# Mutating a minibinder against a PLAT domain-containing protein

The target is a PLAT domain-containing protein.

Target sequence: MAIEWSTHVNTDFYGQDGDYKDNTEKVEFKSGREIEYLKNSLPKKKHTVNLWLKDTGTAKVDGKTEFQHFLDWYETTAKSGTVPCNLTDIITGSGTKQYKVKVTGWTGLRHKEVSLELTEA

Starting binder: SEAEERAERAIDRILDRGDASPRERRRIKRMFMIFFRLMLEDREEDGVSLEELREIGDEFIDRMNVKGFKKNKRRYAEEFMALVEELLQ

Backbone model:
């Protein structure tokens, strides 16, 4: 059974390659018609994205910063990336897909830039 | 929010004067909108001073890793921080 993302953590993901909506490809026929299909014939199961999380002592909900809420959710609910999570489909930007979320690192002080690997489940 | 809508228009004007490709422009704009939202929250929710916001913005700018941004980094950074200071006074 898939879990839900933490209600205390934003989902404003962005990719290392920029806009994940750029994974589609458009083909233009000689007649000028255009159709859109996936850019590659090899489906991507793993996606690298980043997320900015607030980690200041003055911005807490229930005694935890957004970053602390994320780490708590990640460890306890997501079981460090072993449990699939419902998220908006990152390729299309709409609809729901299930991803295993794996933290690969973070940097920063007041604002943590967290690196994530999303694996389609 | 009204502040984010004003920022979006200002960011569009900044990028209109640049030479980023359409894909680079979308990536730069998304990053600027994320940074602005974070700084808006710092200002309004946490009472962060404008001086501290400048330091925060400098950190964000240093982490921007988009090809079209790097070749115009100084100009984009100066214009972005100017809009932050104008809108978040």
């Amino acid at each position: 059974m898939a879990i839900e993302w933490s209600t205390h953590v934003n989902t404003d993901f962005y990719g290392q390659d920029g806009d994940y909506k750029d994974n589609t490809e458009k083909v233009e026929f000689k007649s000028g018609r255009e159709i859109e299909y996936l850019k590659n014939s090899l489906p991507k199961k793993k996606h690298t994205v980043n997320l900015w999380l607030k980690d200041t002592g003055t911005a807490k909900v229930d005694g935890k910063t957004e970053f602390q809420h994320f780490l708590d959710w990640y460890e306890t609910t997501a079981k460090s990336g072993t449990v699939p999570c419902n998220l908006t489909d990152i390729i299309t930007g709409s609809g729901t897909k299930q991803y295993k979320v794996k933290v690969t690192g973070w940097t920063g002080l007041r604002h943590k830039e967290v690196s994530l690997e999303l694996t389609e489940a | 929010s009204e502040a984010e809508e004003r920022a979006e228009r200002a960011i569009d004007r900044i990028l209109d004067r640049g030479d980023a490709s359409p894909r680079e422009r979308r990536r730069i704009k998304r990053m600027f909108m994320i940074f602005f939202r974070l700084m808006l929250e710092d200002r309004e929710e946490d009472g962060v001073s404008l001086e501290e916001l400048r330091e925060i913005g400098d950190e964000f700018i240093d982490r921007m890793n988009v090809k079209g941004f790097k070749k115009n980094k100084r100009r984009y950074a100066e214009e972005f921080m100017a809009l932050v200071e104008e809108l978040l006074q």

Nothing here is measured in a lab: every structure and every effect is a computer prediction.

Step 1. Mutating the binder from R to E at positions 23 and 37 decreases its predicted affinity. These helix 2 arginines form salt bridges with target D22 and D12, respectively, and neither glutamate keeps a steady contact. Placing acids opposite acids is the likely cost. The starting design remains the reference, the best so far, on which each new step builds.

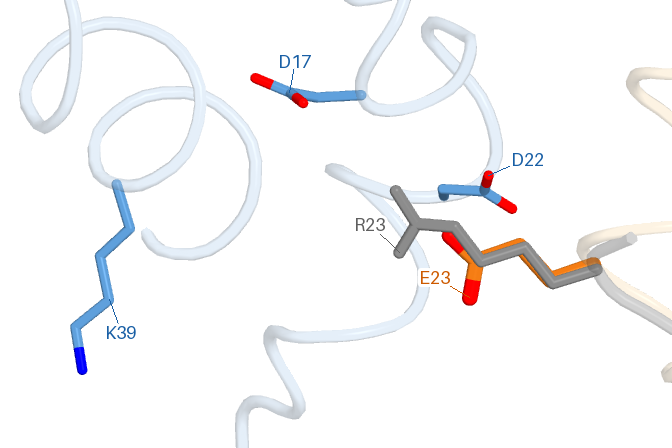
R to E at position 23 near target D17, D22 and K39, with the old side chain gray, the new one orange and target residues blue. In every panel, a dashed line is a polar contact in that particular model; some don't hold up in repeat predictions, and the text doesn't count them.

Step 2. With A to G at position 10, F to L at 32 and F to R at 60, predicted binding is diminished. Positions 10 and 32 make no steady target contact. On helix 3, R60 lies against target W52 and H111 as F60 does, but binder R63 loses W52. Neighbouring arginines may repel, or the other mutations may unsettle the fold.

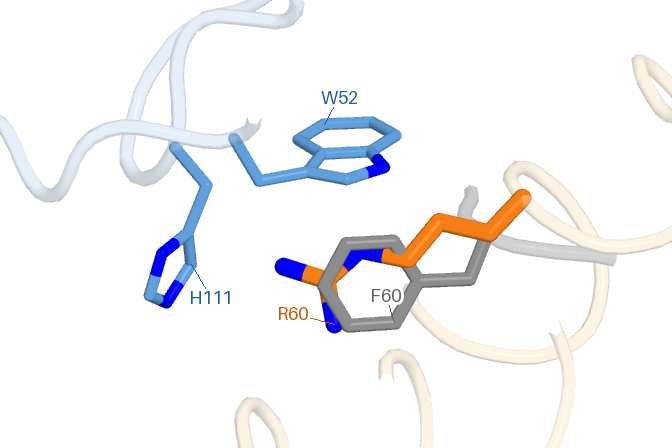
F to R at position 60, with target W52 and H111.

Step 3. After R to H at position 27, D to L at 46, I to Q at 56 and E to H at 59, predicted engagement fades sharply. In the reference, R27 hydrogen-bonds to the backbone of target Q16 and D17, D46 pairs with target K54, and I56 rests on target R110. The variant cannot be placed reliably, so its contacts are unknown.

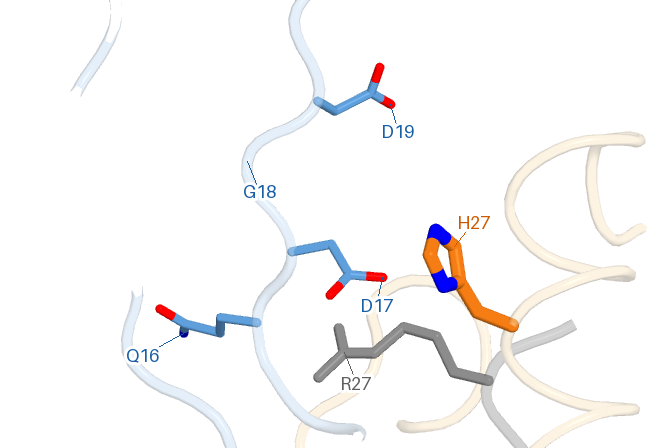
R to H at position 27, with target Q16, D17, G18 and D19.

Step 4. A binder with R to H at position 37, E to K at 41, D to Y at 42 and R to K at 63 is a far weaker predicted hit than the reference. Its position on the target is uncertain. It gives up the side chains that bridge to target D12 (from R37) and K54 (from D42), and K41 may repel that same lysine.

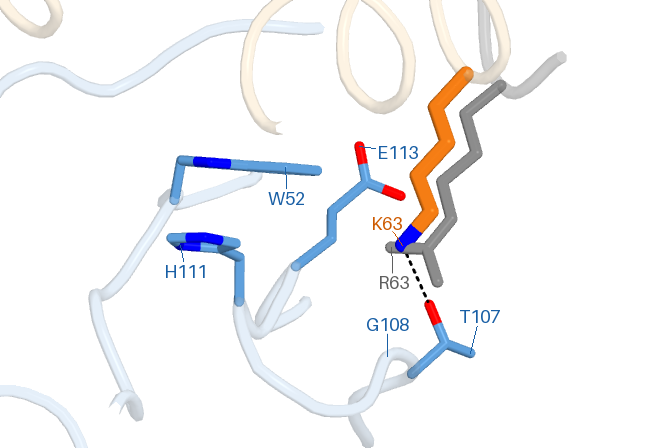
R to K at position 63, with target W52, T107, H111 and E113.

Step 5. With F to S at position 35, D to E at 46, E to S at 52 and E to D at 59, the modelled grip loosens. The longer acid at 46 trades target K54 for T56, T58 and R110. The small serines, however, lose F35's contact with target W52 and E52's salt bridge to target R110, which may outweigh that gain.

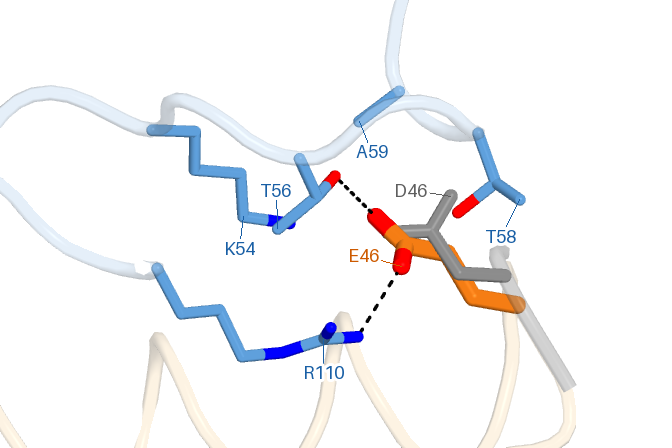
D to E at position 46, with target K54, T56, T58 and R110.

Step 6. Changing R to Y at position 26, E to Y at 41, D to F at 42 and D to R at 46 greatly decreases predicted affinity. No dependable complex emerges. Helix 2 loses three acids near target K54 and an arginine paired with target D22, so a poorer charge match is plausible.

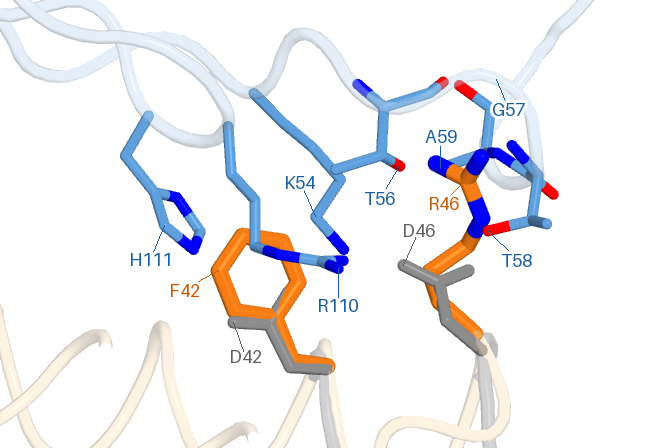
D to R at position 46 and D to F at 42, overlaid on the earlier pose, with target K54, R110 and H111.

Step 7. In the mutant with D to E at position 42 and E to L at 52, predicted binding is diminished. Binder E42 keeps the hydrogen bond to target H111 but switches its salt bridge from K54 to R110, which binder L52 only brushes. The cost could come from either the longer acid or the missing one.

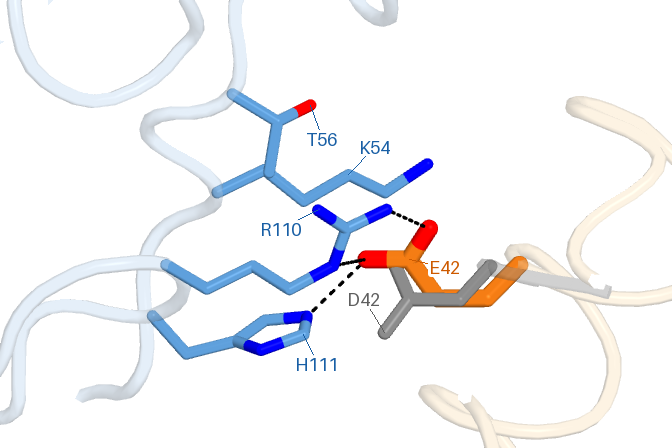
D to E at position 42, with target K54, T56, R110 and H111.

Step 8. With R to K at position 23 and V to L at 48, predicted engagement intensifies. In the loop after helix 2, V48 just grazes target R110, whereas the longer leucine settles against it, a plausible source of the gain. Binder K23 drops the salt bridge to target D22, suggesting that this bridge is dispensable. Both mutations enter the reference.

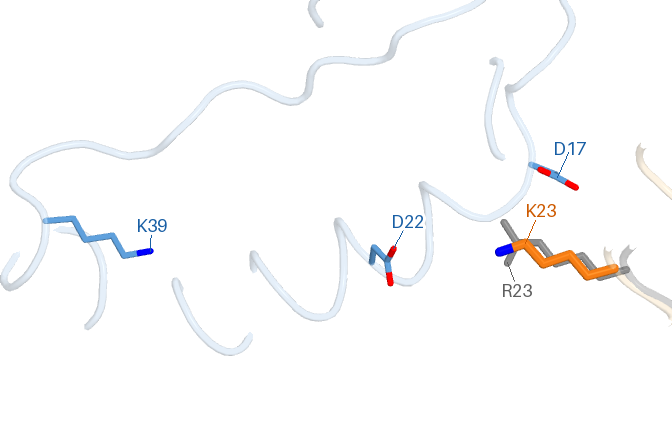
R to K at position 23, with target D17, D22 and K39.

Step 9. A binder with D to E at position 46 and R to N at 63 is a weaker predicted hit. In the new reference, D46 engages target T58 and R110, and E46 keeps both. Binder N63 touches target W52 but loses the arginine's hydrogen bond to T107 and salt bridge to E113. These losses may explain the drop, along with binder D42's lost bridge to target R110.

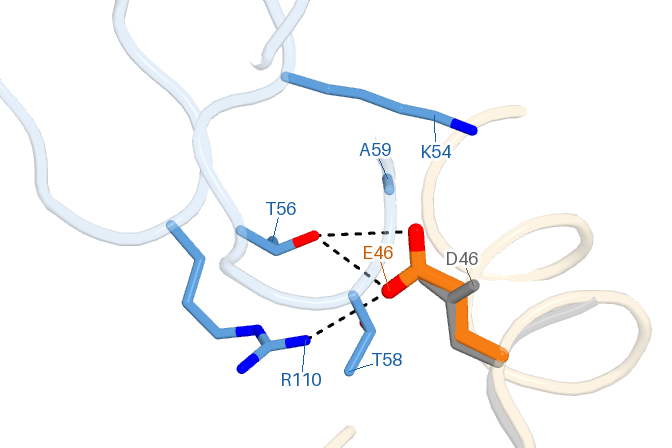
D to E at position 46, old binder overlaid on the new pose, with target T56, T58, A59 and R110.

Step 10. With M to V at position 31, L to R at 38 and D to A at 46, the modelled grip loosens. Binder L38 lies on the rings of target W52 and H111; arginine there reaches target E66 but brings a positive charge close to K54. Binder V31 still meets target Y14, while A46 loses the acid's polar contacts. The binder shifts, and its R30 no longer bridges to target D12.

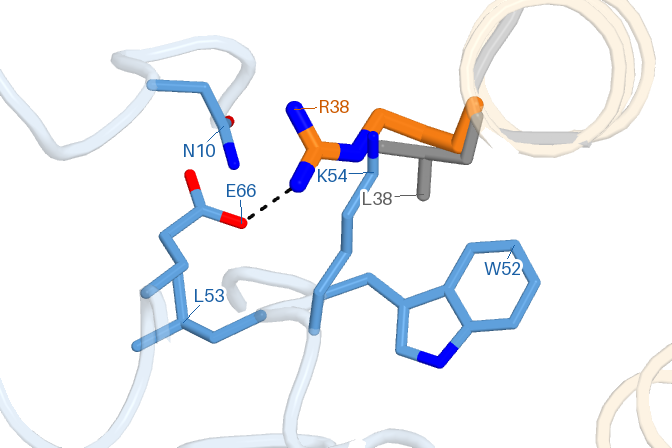
L to R at position 38, old binder overlaid on the new pose, with target N10, W52, K54 and E66.

Step 11. Changing R to F at position 30, M to Y at 31, F to L at 60 and R to K at 63 greatly decreases predicted affinity. The variant finds no trustworthy placement. In the reference, R30 pairs with target D12, hydrogen-bonds to the F13 backbone and leans on Y14. Phenylalanine can supply neither polar contact, though any of the four mutations may contribute.

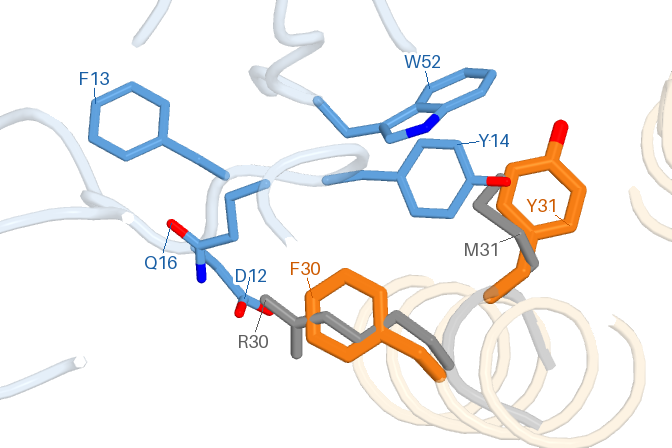
R to F at position 30 and M to Y at 31, overlaid on the earlier pose, with target D12, F13 and Y14.

Step 12. In the mutant with R to M at position 27, I to Y at 34, R to Q at 37 and F to H at 60, predicted binding is greatly diminished. Binder I34 nestles among target D12, Y14 and W52, and the bulkier tyrosine instead hydrogen-bonds to N10 and the W52 backbone. Binder M27 gains target G18 and D19, but Q37 loses the D12 bridge. The pose shifts and binder L38 leaves target W52, so the new contacts apparently fail to repay the old.

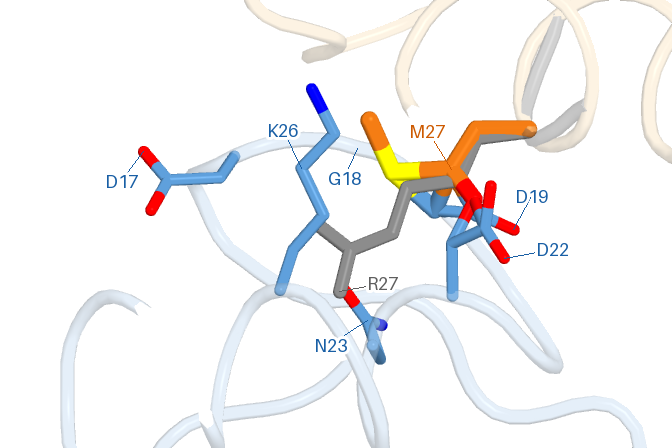
R to M at position 27, old binder overlaid on the new pose, with target D17, G18 and D19.

Step 13. After F to I at position 35, L to I at 38, E to G at 41 and L to D at 48, predicted engagement fades sharply. Both isoleucines touch target W52, but position 38 loses target H111, 41 loses K54 and 48 loses R110. Glycine and beta-branched side chains may also make helix 2 less stable.

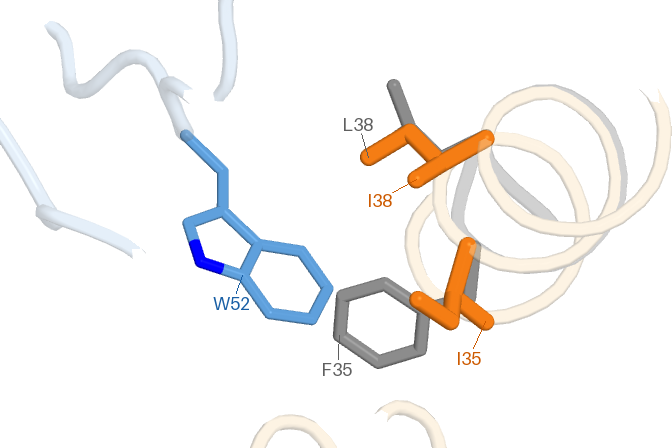
L to I at position 38 and F to I at 35, old binder overlaid on the new pose, with target W52.

Step 14. A binder with M to A at position 31, L to E at 38, E to P at 41 and L to F at 48 is a far weaker predicted hit. No reliable complex is available to explain why. Proline may distort helix 2, and glutamate probably suits the rings of target W52 and H111 less well than leucine does.

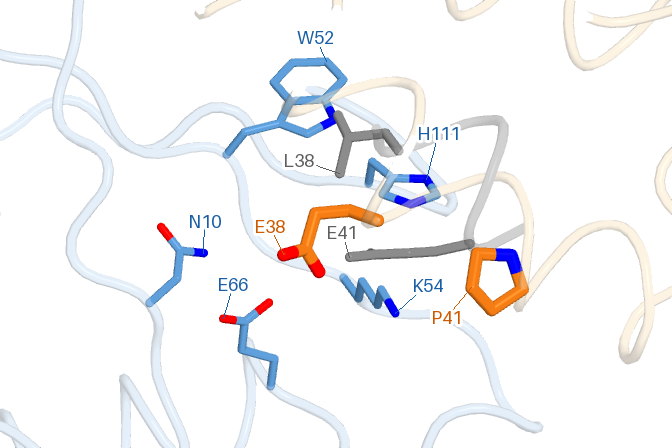
L to E at position 38 and E to P at 41, with target W52, K54 and H111.

Step 15. With R to M at position 30, R to F at 37, L to Q at 38 and R to W at 63, the modelled grip loosens greatly. The binder's placement is unresolved. Removing the arginines that pair with target D12 and E113, while making the side chain over target W52 polar, probably takes away too much at once.

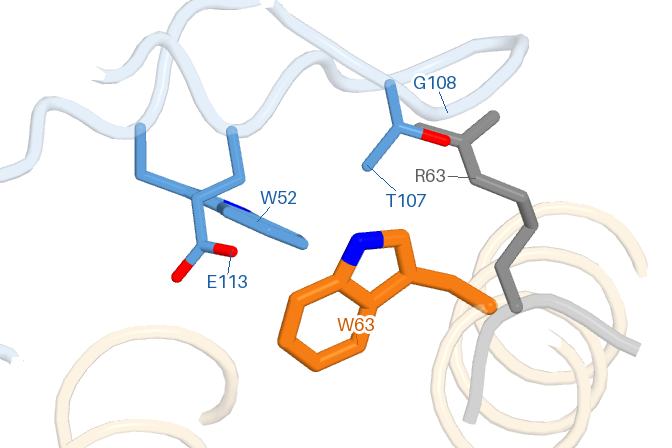
R to W at position 63, with target W52, T107, G108 and E113.

Step 16. Changing M to E at position 31, E to D at 41, N to D at 65 and G to A at 68 increases predicted affinity. Binder E31 still rests on target Y14 and D41 still pairs with target K54, though binder E45 loses that partner. Positions 65, in a loop, and 68 have no steady target contact. The contacts do not explain the gain; alanine might stabilize helix 4. All four mutations enter the reference.

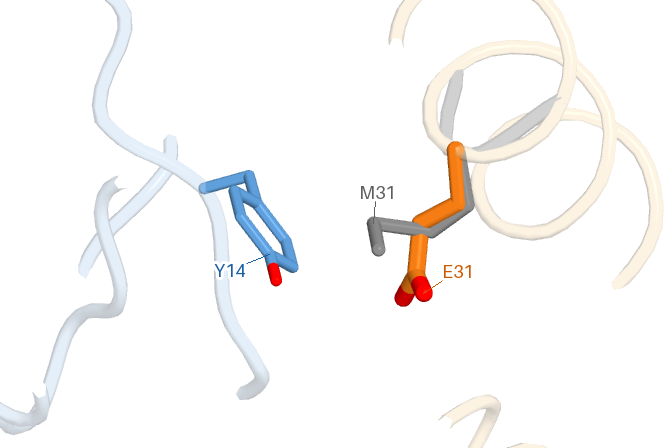
M to E at position 31, old binder overlaid on the new pose, with target Y14.

Step 17. In the mutant with R to Q at position 27 and I to L at 61, predicted binding is roughly preserved. Binder Q27 loses a contact with target G15, binder D42 gains a bridge to target K54, and position 61 stays off the interface. The changes may be minor or may cancel. Neither mutation is kept.

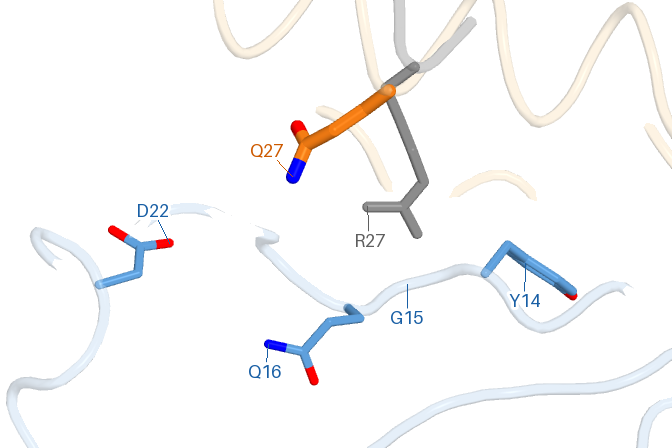
R to Q at position 27, with target Y14, G15, Q16 and D22.

Step 18. With F to Q at position 35, M to L at 39 and F to N at 60, predicted engagement intensifies. Both amides keep the phenylalanines' contact with target W52, and binder N60 adds a hydrogen bond to target H111, which binder L39 skims. The pose shifts, bringing binder L38 and D41 against target K54. The new bond and the adjusted fit may both help. This variant becomes the reference.

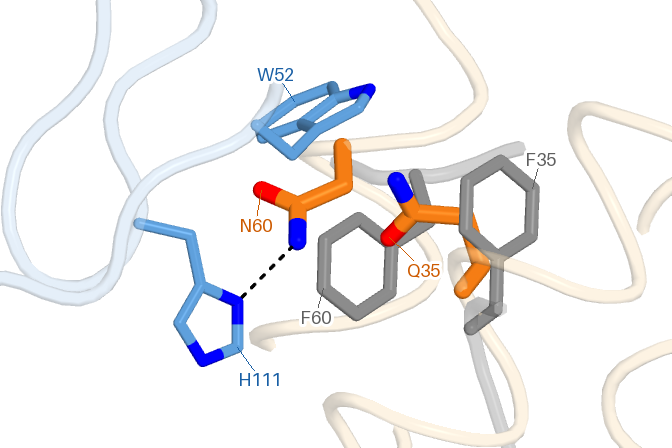
F to N at position 60 and F to Q at 35, with target W52 and H111.

Step 19. A binder with P to R at position 22, R to N at 26, D to T at 42 and I to W at 56 is a far weaker predicted hit. It has no convincing placement. Threonine cannot reproduce D42's salt bridge to target R110, and tryptophan may crowd the spot where binder I56 meets that arginine. The reference stands.

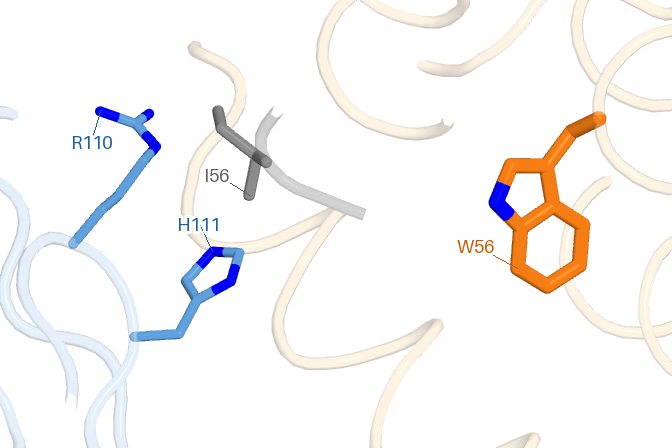
I to W at position 56, overlaid on the earlier pose, with target R110 and H111.

The best design carries the mutations of steps 8, 16 and 18. It is predicted to bind far better than the start, and its interface is modelled with confidence.

Final binder: SEAEERAERAIDRILDRGDASPKERRRIKREFMIQFRLLLDDREEDGLSLEELREIGDENIDRMDVKAFKKNKRRYAEEFMALVEELLQ

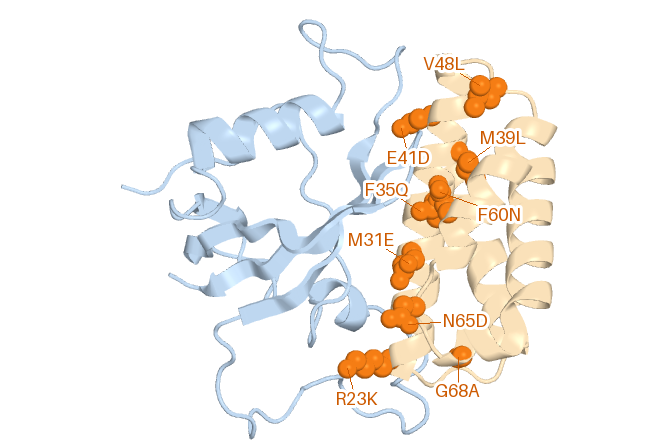
The whole final complex, with the target pale blue, the binder pale orange and side chains that differ from the start as orange spheres.

The predictions favor a binder with a compact nonpolar centre flanked by matched charges. On helix 2, I34 and L38 cover target W52 and extend to Y14 and H111. Around them, polar side chains can serve: binder E31 on target Y14, Q35 on W52, and N60 hydrogen-bonding to H111.

Long, positive side chains are favored at binder position 30, facing target D12, D19 and the F13 backbone, and at 63, facing target T107 and E113. Short acids suit binder positions 41, 42 and 46, opposite target K54 and R110, while the binder's aliphatic L48 and I56 lie against R110.

The predictions disfavor variants that strip or reverse these charges, replace L38, enlarge I34 or I56, or put glycine or proline at 41. Because every step combines mutations, each of these preferences is an inference about a position, with no single mutation tested alone.